Engineer: Which surface of the target, an SCP2 sterol-binding domain-containing protein from Bacilli, does this nanobody cover?

The target sequence is: MSAQEVLQKIVEKVNREPGEVQGMNVIYQFELSNQETHQVRLHHDQAAYTEGSPEKADCTLICSQENFIKLVEGKLNPTTAMMTGKLKIKGNLSLAVKLQSILKAYQ

The starting nanobody is: EVQLVESGGGLVQPGGSLTLSCAASGFTSSIVAMAWYRQAPGKKRELVAFIYSSGIEFYMDSVKGRFTISRDNAKNSVYLQMNSLRAEDTAVYYCAAATPNSDQLSWGQGTLVTVSS

The two are predicted to dock like this:
Amino acid sequence: MSAQEVLQKIVEKVNREPGEVQGMNVIYQFELSNQETHQVRLHHDQAAYTEGSPEKADCTLICSQENFIKLVEGKLNPTTAMMTGKLKIKGNLSLAVKLQSILKAYQ
Amino acid sequence: EVQLVESGGGLVQPGGSLTLSCAASGFTSSIVAMAWYRQAPGKKRELVAFIYSSGIEFYMDSVKGRFTISRDNAKNSVYLQMNSLRAEDTAVYYCAAATPNSDQLSWGQGTLVTVSS
Repeated sequence: MSAQEVLQKIVEKVNREPGEVQGMNVIYQFELSNQETHQVRLHHDQAAYTEGSPEKADCTLICSQENFIKLVEGKLNPTTAMMTGKLKIKGNLSLAVKLQSILKAYQ
Repeated sequence: EVQLVESGGGLVQPGGSLTLSCAASGFTSSIVAMAWYRQAPGKKRELVAFIYSSGIEFYMDSVKGRFTISRDNAKNSVYLQMNSLRAEDTAVYYCAAATPNSDQLSWGQGTLVTVSS
């Protein structure tokens, strides 16, 4: 399953049951290996997927496609990944920690 | 066998200061990052701060400006200087260490910090 397909499924789950993302107004950006870039906007209890980087992100996660899939599947802890160098964060660290809670809720 | 041993916890009044220490031993690869986590009663364990072997530091917003993390690479030790302590800082503080090829952190046993009048 591609990273785009994985993110789109998460967006669908959030839109079905937005409880964990209530009140958020943020853009997450994922920069994966092979130069793939993806954005997920959380806005007014809704999620939207966009390919590329059309907007300025509040939090950018940089990792390989393999490690991204592990993070989403709950097989790699985001804070561990940050500390071991498997995940680089640009922007607000608190948003990256919040993403851990979001991924756990919608896996 | 990797061991992390915390020390320096105790009872302190609001506005006070405390220094936590953690010594790592038994590792077979380099420790690329060391961290402090804390867990208050009834709460999940949360990151407080971490520091890379390069000396680059990261802090959560709740402690930024009050806590300072540092490490001594020669001793494989990490420290947390906690100033301007508040009641909400009451928690068991855990030391953690990251190695390059692990999907999990190594954890210490924790040291209790109580901030109370």

Analyst: It covers the helix carrying target T79, T80, M82, M83 and T84, the following loop at K86, and a second helical stretch with L93, S94 and V97. Numbering is sequential along each chain, rather than by an antibody scheme. The structures and binding changes are all computed predictions, unconfirmed by measurement.

Engineer: How does the starting binder respond to F50I with Q104T?

Analyst: The pair is predicted to boost binding, and this design becomes the current lead. In CDR2, I50 rests against target M82 and M83 as phenylalanine did, although binder Y52 stops packing against M83. In CDR3, T104 grazes target T84 as well as T80. Isoleucine may fit the methionines better, but neither mutation is tested alone.

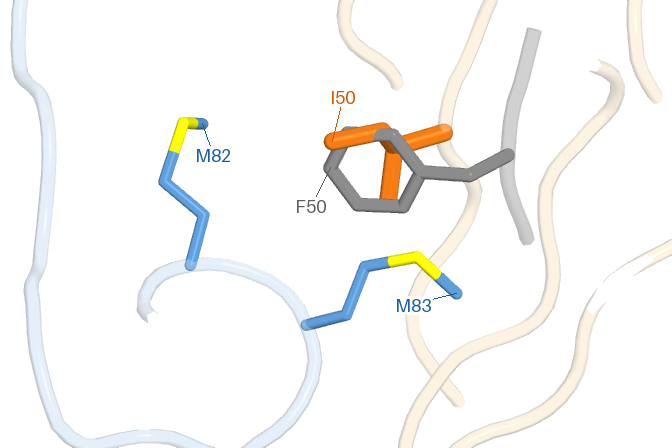
F50I beside target M82 and M83, with the old side chain gray, the new one orange and target residues blue. Here and below, any dashes link polar atoms that lie close in one sampled model; the text counts only contacts that most of the models share.

Engineer: What about adding M34E and S102V?

Analyst: The modelled interaction gets much weaker, so both are dropped. Binder position 34 only brushes target M83 either way, while V102 keeps a faint contact with target T84 and loses one with K86. Position 34 usually points into the nanobody core, so a buried charge could be the problem.

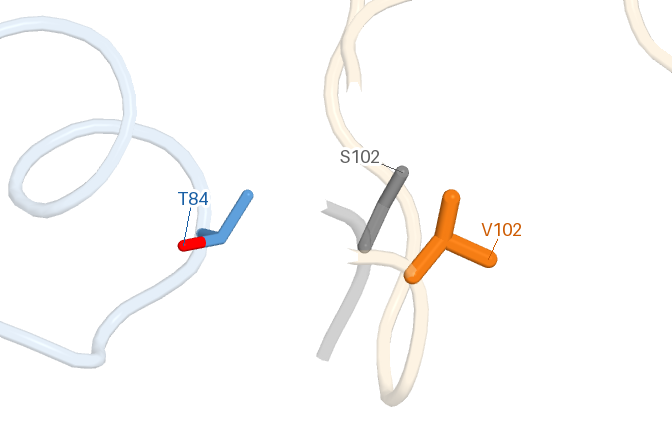
S102V near target T84.

Engineer: And Y59Q on its own?

Analyst: It is predicted to diminish binding, and Y59 stays. Either side chain at this CDR2 position just reaches target L93, and binder D61 even gains a hydrogen bond to target S94. These contacts don't explain the loss.

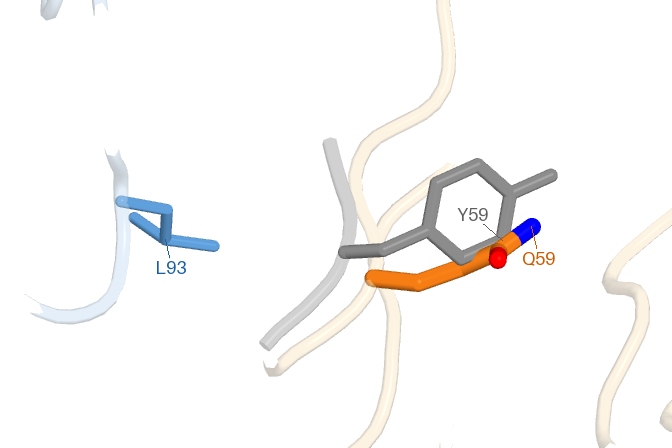
Y59Q near target L93.

Engineer: What does L105Q do in CDR3?

Analyst: The modelled interaction gets stronger, and Q105 joins the current lead. Leucine lies against target T80 and M83, whereas glutamine here keeps only the M83 packing. A polar side chain may suit the nearby target threonines, though no new contact accounts for the gain.

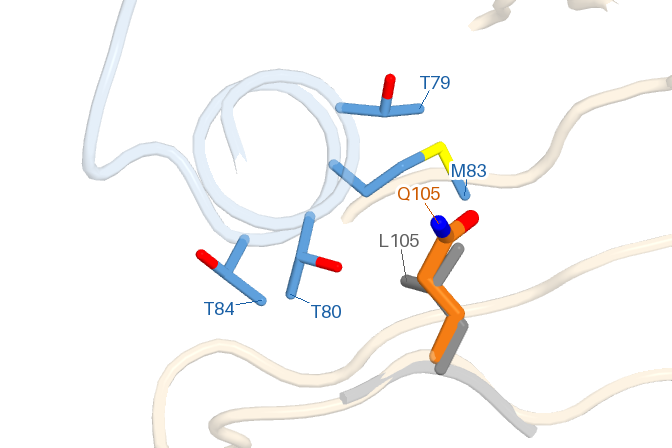
L105Q with target T79, T80, M83 and T84.

Engineer: Suppose A33M and F58N come together.

Analyst: Predicted binding falls sharply, and neither is kept. In the current lead, A33 of CDR1 sits against target M83, and F58 of CDR2 against target I89 and L93. The variant cannot be placed reliably, so its contacts are unknown. Crowding at 33 and loss of the ring at 58 are both plausible causes.

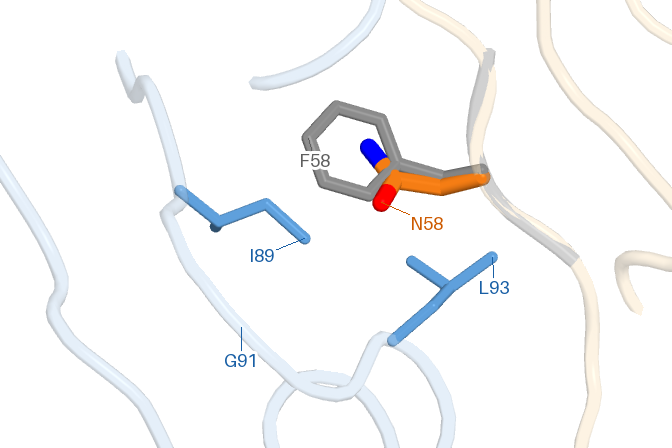
F58N laid onto the earlier design's pose, with target I89, G91 and L93.

Engineer: How does A33V fare alone?

Analyst: It is predicted to diminish binding greatly, so alanine remains. Valine adds just two methyl groups, yet the design has no dependable binding pose. I infer that the spot where binder A33 meets target M83 leaves very little room.

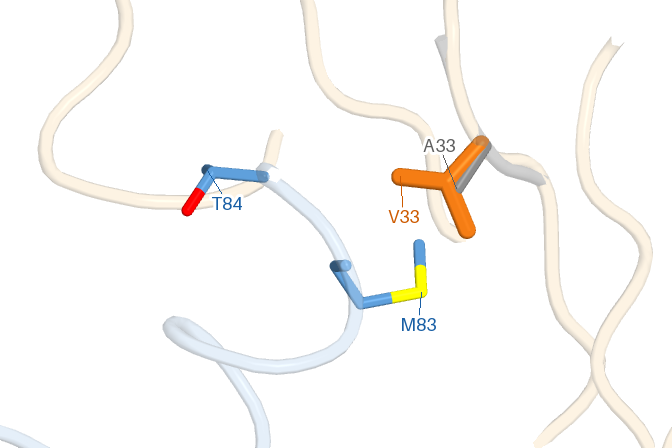
A33V overlaid on the earlier design's pose, with target M83 and T84.

Engineer: What happens next door, with V32R?

Analyst: Predicted binding is about the same, and the current lead stands. Valine hardly reaches target M83, while arginine hydrogen-bonds to the target's M82 backbone and lies along T84 and G85. The cost of ordering a long, charged side chain may cancel those additions.

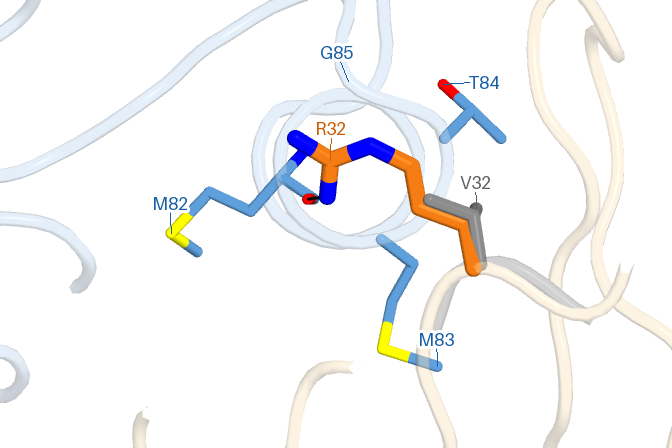
V32R with target M82, M83, T84 and G85.

Engineer: And F58H combined with Q105L?

Analyst: That makes the modelled interaction far weaker, and both are set aside. H58 only skims target M82, I89 and L93, where phenylalanine packed against the latter two. L105 regains packing with target T80 but reverses a favorable mutation. Both changes may contribute, with the more polar histidine probably a poorer match for the hydrophobic patch.

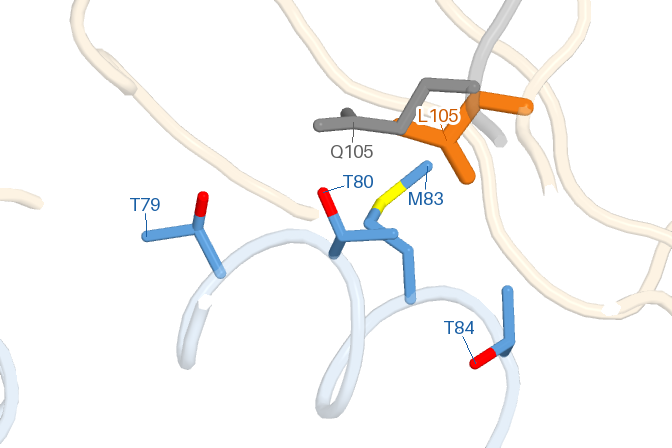
Q105L with target T79, T80, M83 and T84.

Engineer: What comes of Y59E with S102G?

Analyst: Together they are predicted to diminish binding severely, leaving the current lead unchanged. Binder Y59 has only a glancing contact with target L93, as S102 does with T84 and K86, and the variant yields no trustworthy pose. The original residues might support the binder's own shape, but their effects can't be separated here.

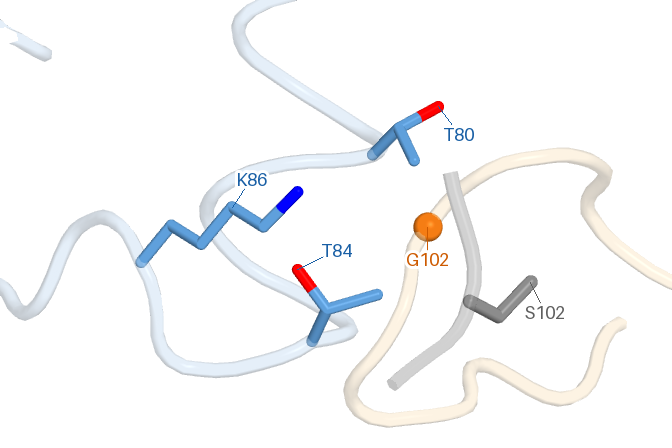
S102G placed on the earlier design's pose, with target T80, T84 and K86.

Engineer: How about V32N with D103E?

Analyst: This design is predicted to boost binding and becomes the current lead. N32 replaces valine's faint touch on target M83 with a hydrogen bond to its backbone. In CDR3, E103 keeps aspartate's salt bridge to target K86. The new bond or the longer acid's reach could help, but neither can take sole credit.

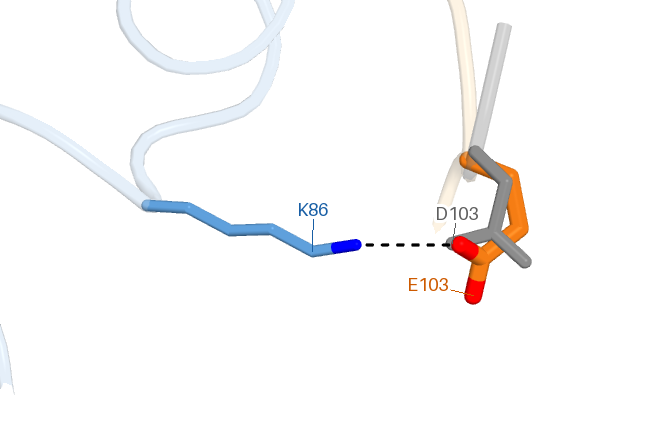
D103E beside target K86.

Engineer: From there, what do N32V and T104D do?

Analyst: The modelled interaction weakens a great deal, so N32 and T104 stay. V32 leans on target T84 but gives up the bond to the M83 backbone. D104, like threonine, scarcely meets target T80 and T84. The lost bond may matter, as may placing another negative charge beside binder E103.

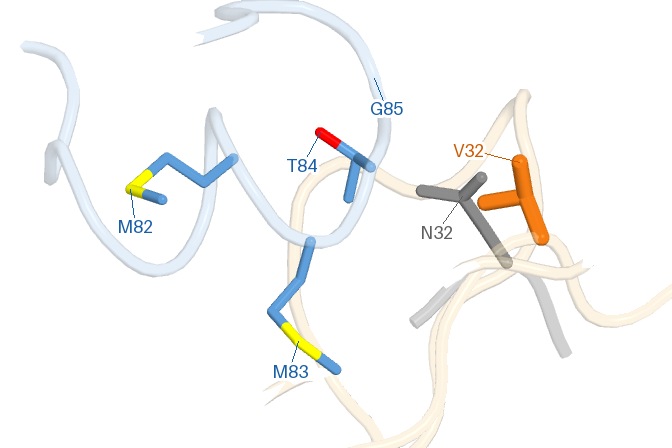
N32V with target M82, M83, T84 and G85.

Engineer: What is the effect of F58G?

Analyst: A large drop in predicted binding, so F58 is retained. Glycine only grazes target I89, G91 and L93, and the interface shifts. Binder I50 reaches target L93, and binder Y52 gains contacts with target K88 and the I89 backbone. Meanwhile binder N32, M60 and A98 lose their contacts with target M83, V97 and T84, respectively. This suggests that the phenyl ring both covers I89 and L93 and holds the binder in position.

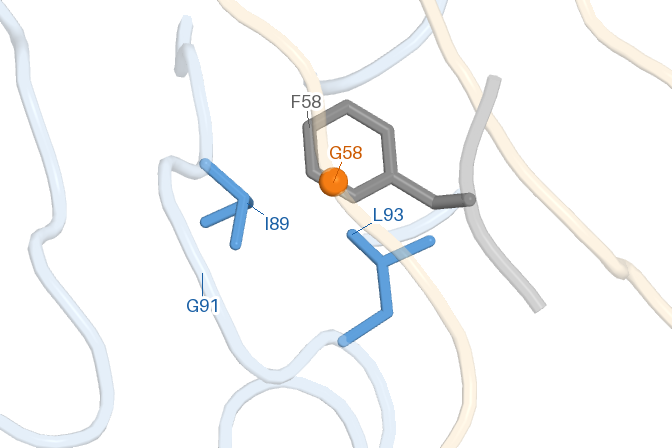
F58G with target I89, G91 and L93.

Engineer: How does a design with A33F and E103S compare?

Analyst: It is predicted to diminish binding steeply, and neither mutation is carried forward. In the current lead, binder A33 nestles against target M83 and binder E103 pairs with target K86. The variant's position on the target is too uncertain to assign contacts. A phenyl ring probably overfills a spot where even valine fares poorly, and uncharged serine cannot form the salt bridge, so either or both may be responsible.

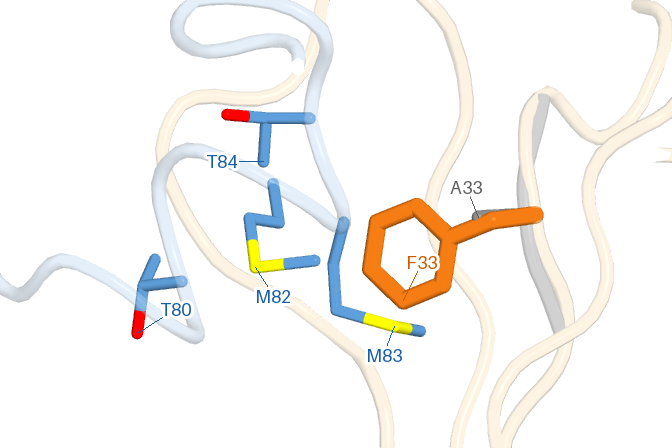
A33F laid over the earlier design's pose, with target T80, M82, M83 and T84.

Engineer: And N32H together with T104R?

Analyst: The modelled interaction holds roughly steady, and the current lead is kept. H32 trades the backbone hydrogen bond for light contacts along target M82 to G85, while R104 stays at the fringe of target T80 and T84. Unless the two mutations offset each other, that bond seems dispensable.

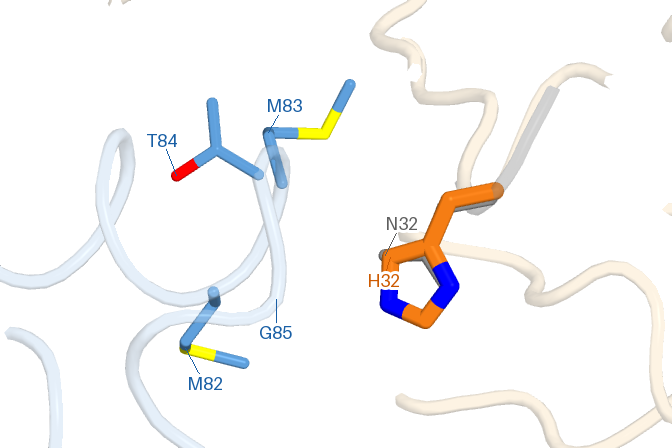
N32H with target M82, M83, T84 and G85.

Engineer: Where does F58Y with Q105L land?

Analyst: Far below the current lead in predicted binding, so neither carries forward. Y58 keeps the packing against target I89 and L93, adds M82 and hydrogen-bonds to the I89 backbone. L105 still meets target T80 and M83 but lacks the hydrogen bond that Q105 makes to T80 in the current lead. Leucine's earlier showing makes it a suspect, though tyrosine isn't cleared.

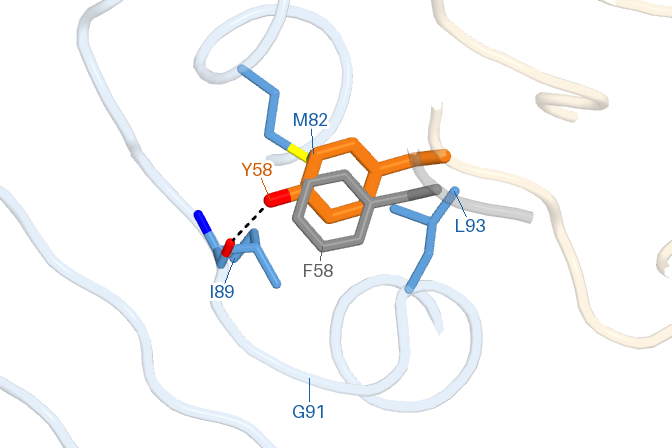
F58Y with target M82, I89, G91 and L93.

Engineer: What if CDR2 takes I50L and Y52V?

Analyst: They are predicted to diminish binding markedly, and both are discarded. L50 contacts target M82 and M83 as isoleucine does. V52 loses tyrosine's hydrogen bond to the M82 backbone and has no lasting contact with the target. That loss is the visible explanation, but leucine's different branching could also count.

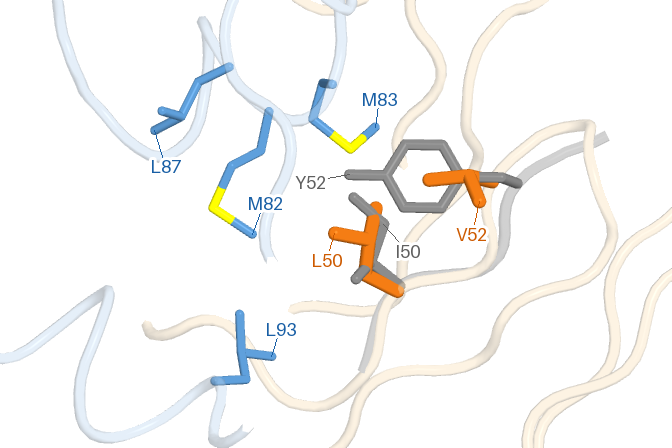
I50L and Y52V with target M82, M83, L87 and L93.

Engineer: And A33M by itself?

Analyst: The modelled interaction gets much weaker, so A33 stays. Alanine's fit against target M83 gives way to a complex with no reliable arrangement. As with valine, extra bulk is the likely cause, and this mutation needs no help from F58N to do harm.

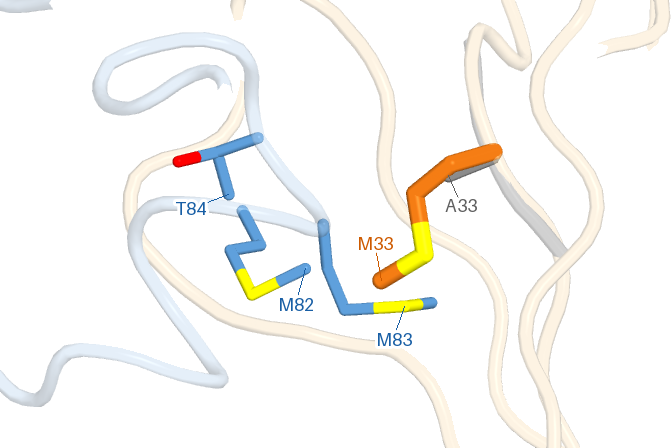
A33M superimposed on the earlier design's pose, with target M82, M83 and T84.

Engineer: Which design ranks highest overall?

Analyst: The one carrying V32N, F50I, D103E, Q104T and L105Q. Its predicted binding is far better than the start's, and its interface is modelled with confidence.

Its sequence is: EVQLVESGGGLVQPGGSLTLSCAASGFTSSINAMAWYRQAPGKKRELVAIIYSSGIEFYMDSVKGRFTISRDNAKNSVYLQMNSLRAEDTAVYYCAAATPNSETQSWGQGTLVTVSS

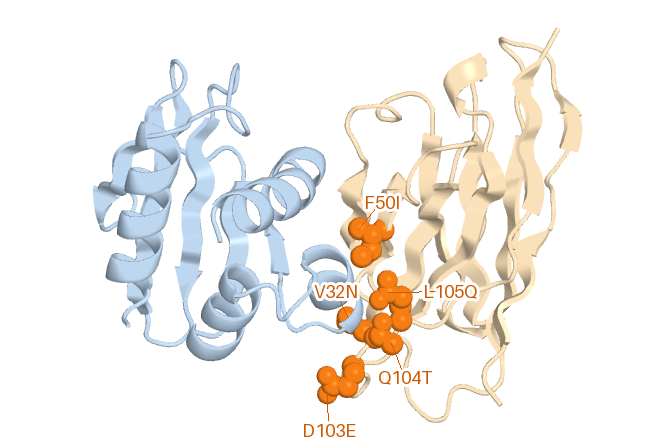
The whole final complex, with the target pale blue, the binder pale orange and side chains that differ from the start as orange spheres.

Engineer: So what does this target want from a binder?

Analyst: The predictions favor a close hydrophobic fit around target M83, made by the binder's small A33, A35 and A98 together with I50. They also favor phenylalanine at binder 58 over target I89 and L93, with framework L47 and M60 helping to cover L93.

Polar contacts surround these patches. Binder Y52 and N32 bond to the backbone of target M82 and M83, binder Q105 to target T80, and binder D61 to target N92 and S94. An acid at binder 103 pairs with target K86. Binder positions 32 and 104 appear to allow some variety.

The predictions argue against enlarging binder A33, stripping the ring from 58, replacing Y59 or returning to leucine at 105. M34E, Y52V, T104D and changes at S102 look risky too, though they appear only alongside other mutations. Extra contacts alone are no promise of stronger predicted binding.